# Designing a minibinder against a thiamine-binding protein

The surface this binder covers is a long strand and a neighbouring helix on a thiamine-binding protein from Bacteroidota. The 85-residue binder lays its third strand alongside the target's, joining their backbones with hydrogen bonds. All structures and binding effects here are computed, and none has been checked by experiment.

Target sequence: MKINAAIQLLPLKTNEDRYSVVDKAIDLINKSGLNYKVCPFETVVEGEPDAVYKLIQQIQIEILKNGCDELILNIKIHAANRDLTFQEKLEKY

Starting binder: GERRTAAEDAEAGVFLEIIVDDGEIIINIQIIARANGEDPDNAPPTLTITLDDDVETFTFDDGDRNYAVIFDLRTFTLRQERLDQ

Each trial modifies the baseline, the best design so far. Residues belong to the binder unless marked as the target's.

## Trial 1: A7G/R34E

Ala7 has no steady target contact, while Arg34 forms a salt bridge with target Glu70. What follows from removing a methyl group and reversing a charge?

Prediction: Binding is predicted to be about unchanged, and the baseline stays. Glu34 still rests against target Glu70 despite their like charges, suggesting the bridge contributes little.

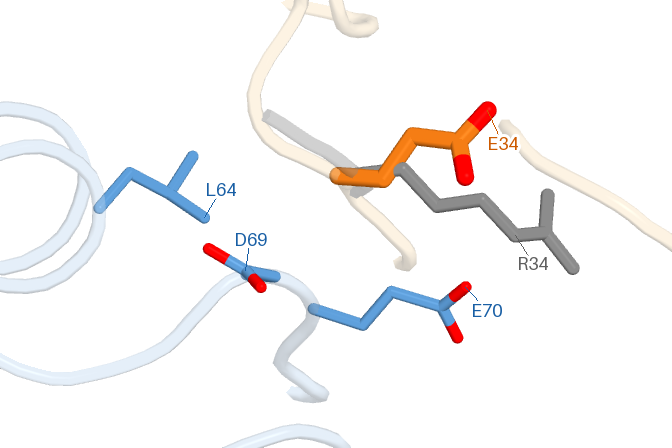
R34E, with the old side chain gray, the new one orange, and target Leu64, Asp69 and Glu70 blue. Each close-up shows one of several predicted models, with close polar atoms joined by dashes; only those that persist from model to model count as bonds in the text.

## Trial 2: A7S/T46I

Ala7 lies off the interface, and loop residue Thr46 grazes target Gln60. How do serine and isoleucine fare?

Prediction: The pair is predicted to improve binding and joins the baseline. Ile46 nestles against target Gln60 and Ile61, while Ser7 makes no steady contact. Added nonpolar contact with the helix is a plausible reason.

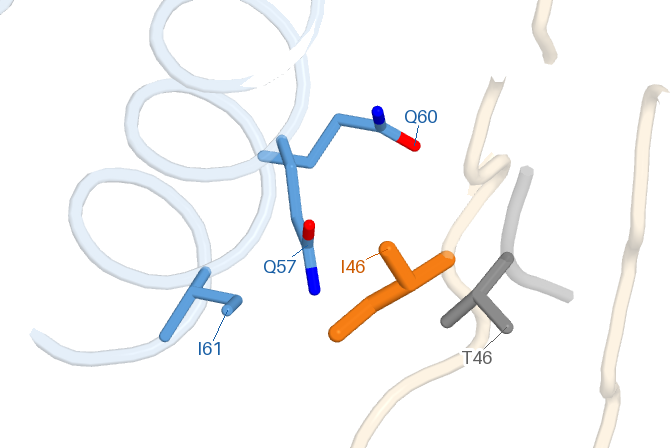
T46I beside target Gln57, Gln60 and Ile61.

## Trial 3: G23I/I29H

Loop residue Gly23 brushes target Ala79, Ala80 and Asn81, and Ile29 pairs its backbone with target Ile75. What if they become isoleucine and histidine?

Prediction: This variant is predicted to bind far worse, with no reliable pose. Histidine may be too polar for the strand's middle, or the loop may need glycine's flexibility.

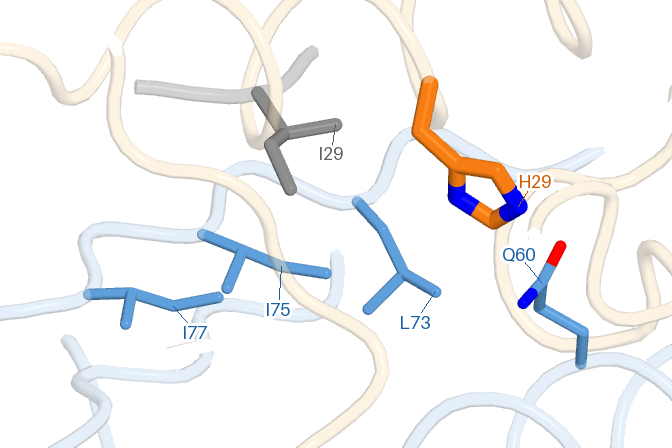
I29H overlaid on the earlier pose, near target Leu73, Ile75 and Ile77.

## Trial 4: A35K/I49Y

Ala35, just past the third strand, bonds to the backbone of target Asp69, and fourth-strand Ile49 touches target Tyr53. What do larger side chains do here?

Prediction: They are predicted to impair binding. Both contacts persist, and a backbone hydrogen bond to target Gln60 moves from Leu47 to Pro45, leaving no clear explanation.

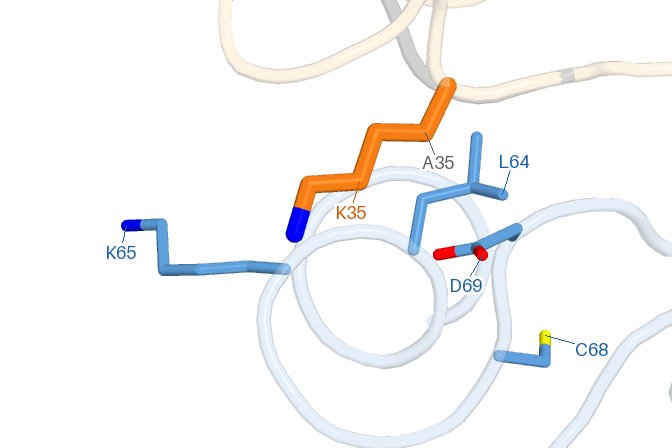
A35K beside target Leu64, Lys65, Cys68 and Asp69.

## Trial 5: R3S/T75D

Neither first-strand Arg3 nor loop residue Thr75 steadily touches the target. Does making the binder more negative here matter?

Prediction: The variant is predicted to bind better and becomes the baseline. Neither new residue makes steady contact, but Pro45 takes over from Ile46 against target Gln60 and Ile61, and Ile46's backbone bonds to that glutamine. The effect may be indirect.

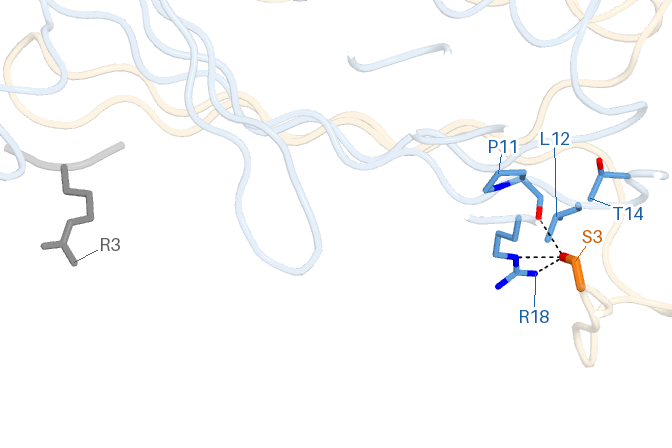
R3S, with the old binder overlaid on the new pose, and target Pro11, Leu12, Thr14 and Arg18.

## Trial 6: T5I/I26M

Thr5 is off the interface, while third-strand Ile26 lies against target Lys76 and His78. How do isoleucine and methionine compare?

Prediction: Worse binding is predicted. Met26 keeps both neighbours, but Ile31 and Pro45 lose contact with target Gln60. Methionine may brace the strand less well than branched isoleucine.

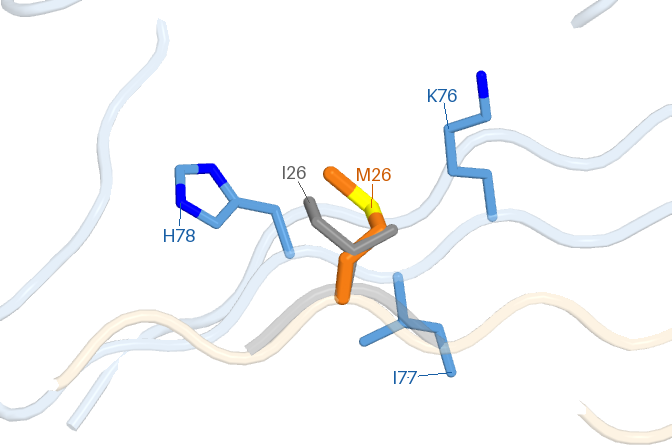
I26M beside target Lys76, Ile77 and His78.

## Trial 7: G1N/I31N

Gly1 has no steady partner, whereas Ile31 pairs with target Leu73 and touches both it and target Gln60. What happens with asparagine at both positions?

Prediction: The replacements are predicted to impair binding greatly, and no dependable pose emerges. A polar amide beside the target's leucine is the likelier cause.

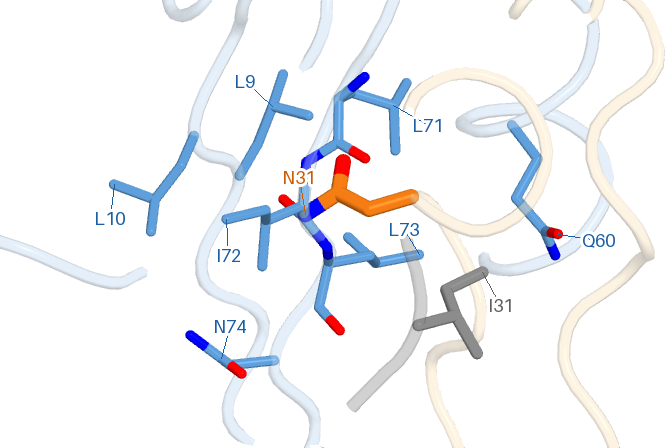
I31N overlaid on the earlier pose, near target Gln60, Leu71 and Leu73.

## Trial 8: I27V/I32L

On the pairing strand, Ile27 meets target Ile77 and Ile32 meets target Glu70. Do two conservative replacements register?

Prediction: The design is predicted to bind worse. Leu32 keeps its contact, but Val27 retains only the backbone bond, perhaps because valine is too short to reach the target's side chain.

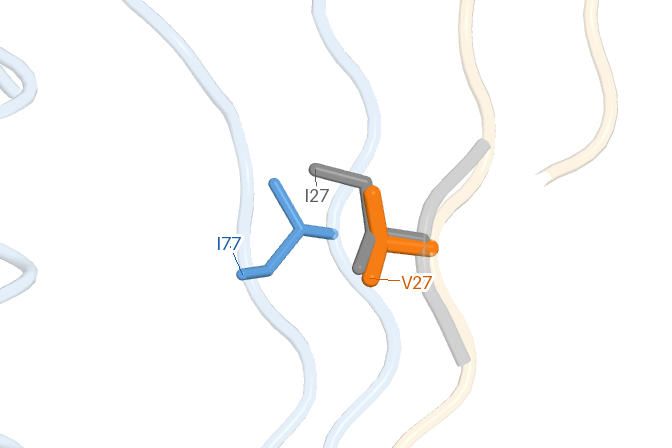
I27V beside target Ile77.

## Trial 9: I29S/R34K

Ile29 pairs with target Ile75, and Arg34 bridges to target Glu70. What do serine and lysine bring?

Prediction: Much worse binding is predicted. Ser29 keeps the backbone bond, while Lys34 loses the salt bridge. Since R34E appears tolerated, suspicion falls on the loss of nonpolar bulk at position 29.

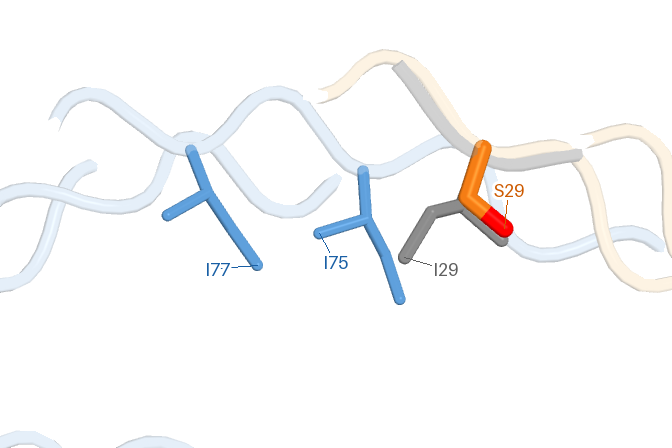
I29S beside target Ile75 and Ile77.

## Trial 10: I29K/A33I

Ile29 and Ala33 pair with target Ile75 and Leu71, respectively. How does the strand take lysine and isoleucine?

Prediction: The variant is predicted to bind far worse and cannot be placed with confidence. A charge near the target's isoleucines could be responsible, though Ile33 may contribute.

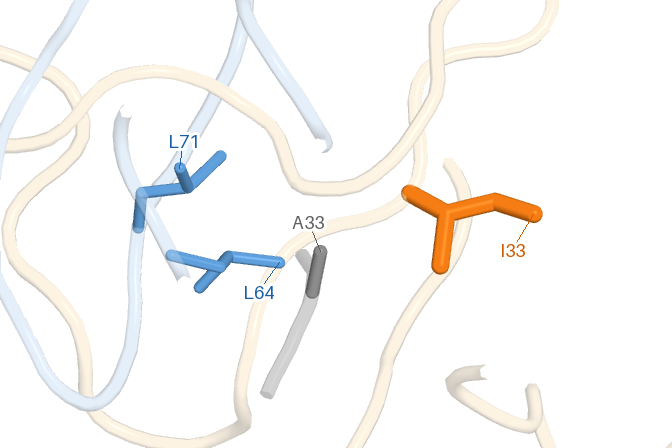
A33I overlaid on the earlier pose, near target Leu64 and Leu71.

## Trial 11: D41G/E56D

Loop residue Asp41 skims target Lys65, and fifth-strand Glu56 hydrogen-bonds to target Tyr53. What comes of shortening both?

Prediction: This is predicted to impair binding severely. Asp56 loses the hydrogen bond, and Gly41 remains at the fringe. Glycine may loosen the loop, but the two effects cannot be separated.

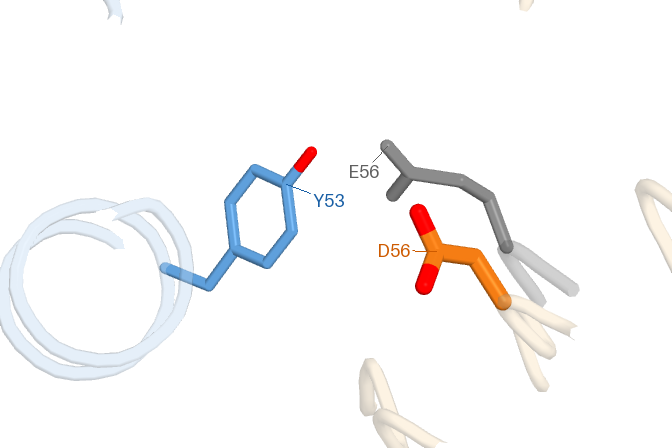
E56D beside target Tyr53.

## Trial 12: E24F/T48H

Glu24 opens the pairing strand, hydrogen-bonding to target His78 and bridging to target Arg82, while Thr48 grazes target Gln57. What if both carry rings?

Prediction: The design is predicted to bind much worse. Phe24 leans on target His78 and Ala80, which probably cannot make up for the lost polar bonds. Pro45 also loses its contacts with the helix.

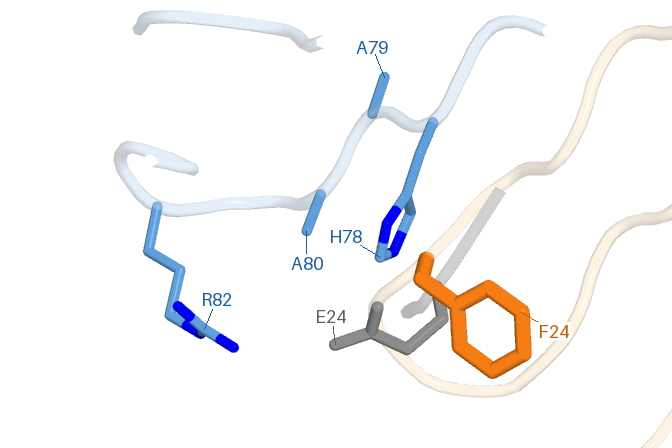
E24F beside target His78, Ala80 and Arg82.

## Trial 13: I32S/A35Q

Ile32 touches target Glu70, and Ala35 pairs with target Asp69. How do polar replacements fare beside these acids?

Prediction: They are predicted to impair binding. Gln35 gains a hydrogen bond to the backbone of target Leu64, but Ser32 makes only glancing contact and Arg34's salt bridge disappears. Losing isoleucine may weaken the strand.

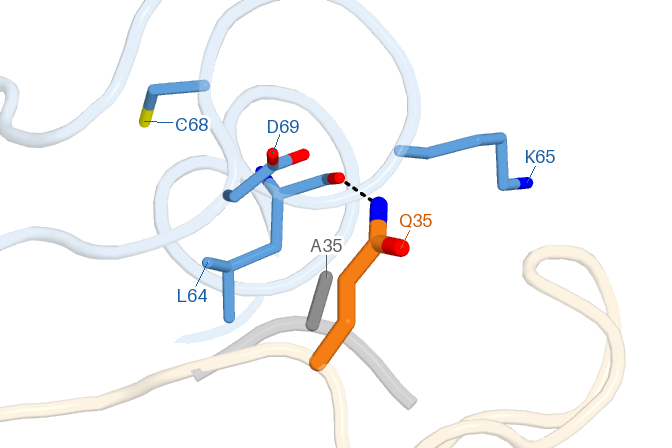
A35Q beside target Leu64, Lys65, Cys68 and Asp69.

## Trial 14: T5W/D41Y

Thr5 lacks a steady contact, and Asp41 only brushes target Lys65. What do large aromatics do at these outlying sites?

Prediction: The variant is predicted to bind worse. Neither ring settles on the target, and the contacts of Pro45 and Ile46 rearrange, hinting at an altered loop.

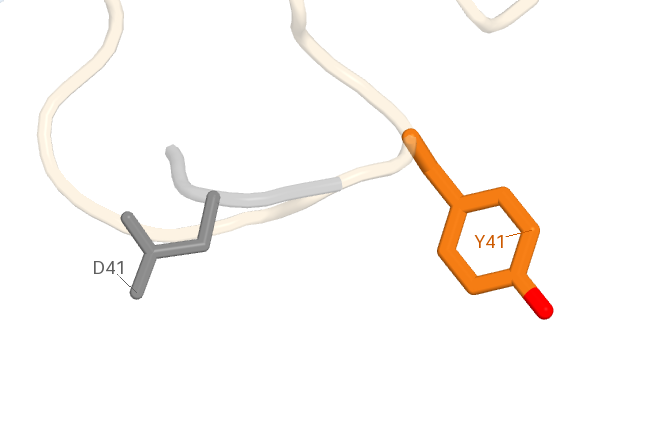
D41Y, with the old binder overlaid on the new pose and no target residue close enough to draw.

## Trial 15: I27F/I29M

Ile27 and Ile29 pair with target Ile77 and Ile75. What happens when their shapes change but they stay nonpolar?

Prediction: Far worse binding is predicted. Phe27 and Met29 both touch the target's isoleucines, yet Ile25 loses its packing against target Ala79, as do Ile31 and Pro45 against target Gln60. The new shapes may disturb the surrounding fit.

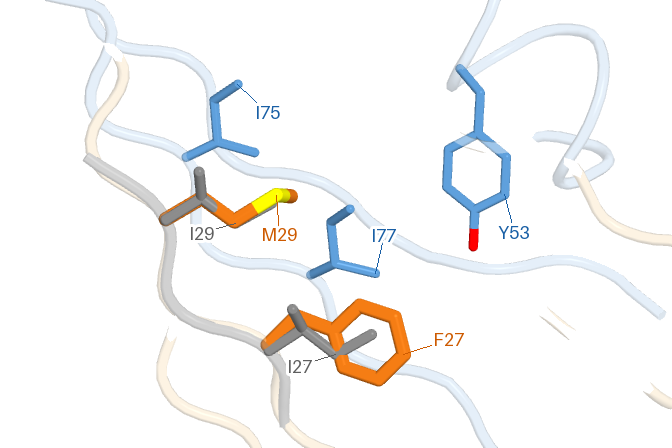
I27F/I29M beside target Tyr53, Ile75 and Ile77.

## Trial 16: A33M/E56Y

Ala33 touches target Leu71, and Glu56 hydrogen-bonds to target Tyr53. What do methionine and tyrosine change?

Prediction: Together they are predicted to improve binding, giving a new baseline. Met33 reaches target Gln60, Leu64, Leu71 and Leu73, while Ile31 gives up its side-chain contacts and Tyr56 only grazes the target. Flexible methionine filling a leucine-rich patch is the likely reason, though it is not tested alone.

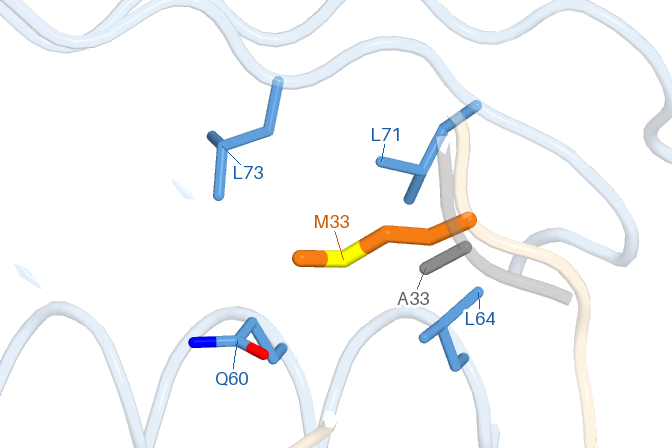
A33M beside target Gln60, Leu64, Leu71 and Leu73.

## Trial 17: D41N/L47V

Asp41 skims target Lys65, and the backbone of fourth-strand Leu47 bonds to target Gln60. What follows from neutralizing one and trimming the other?

Prediction: The pair is predicted to impair binding. Val47 keeps its bond, Asn41 has no steady contact, and Ile46 replaces Pro45 against the helix. Either replacement might shift the loop.

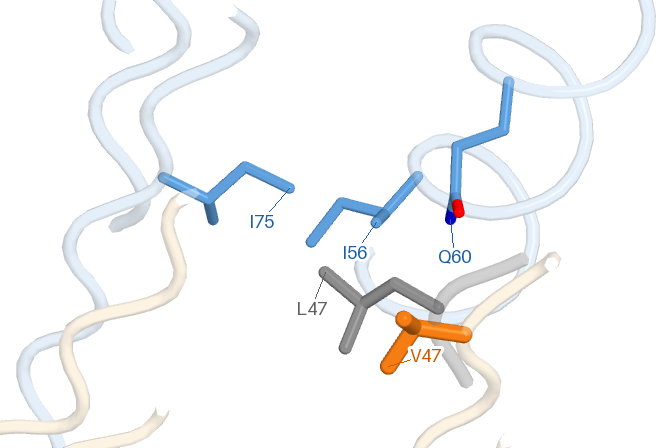
L47V beside target Ile56, Gln60 and Ile75.

## What this target wants

The best design comes from trial 16, carries R3S/A7S/A33M/T46I/E56Y/T75D, and is predicted to bind far better than the start, with a confidently modelled interface.

Final binder: GESRTASEDAEAGVFLEIIVDDGEIIINIQIIMRANGEDPDNAPPILTITLDDDVYTFTFDDGDRNYAVIFDLRDFTLRQERLDQ

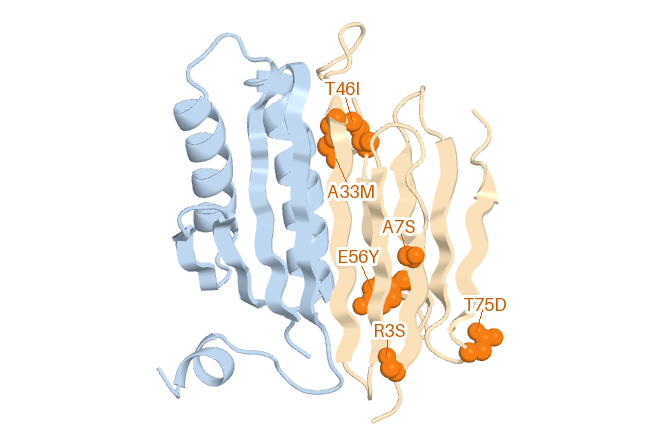
The final complex, with the target pale blue, the binder pale orange and changed side chains as orange spheres.

The predictions favor a strand whose backbone pairs through positions 25, 27, 29, 31, 33 and 35 with the target from Ala79 back to Asp69. Because replacements come in pairs, individual preferences are inferences: isoleucine along the strand, especially at 27, 29 and 31; a long, flexible nonpolar side chain at 33 among the target's leucines; and glutamate at 24 facing target His78 and Arg82. Residues 45 to 49 cover the helix through packing and backbone hydrogen bonds, while Arg34's salt bridge seems dispensable.

The predictions disfavor polar or charged replacements for the strand's isoleucines, and even nonpolar ones of another shape. They also argue for keeping position 35 small and leaving Asp41 in place, despite its slight contact with the target.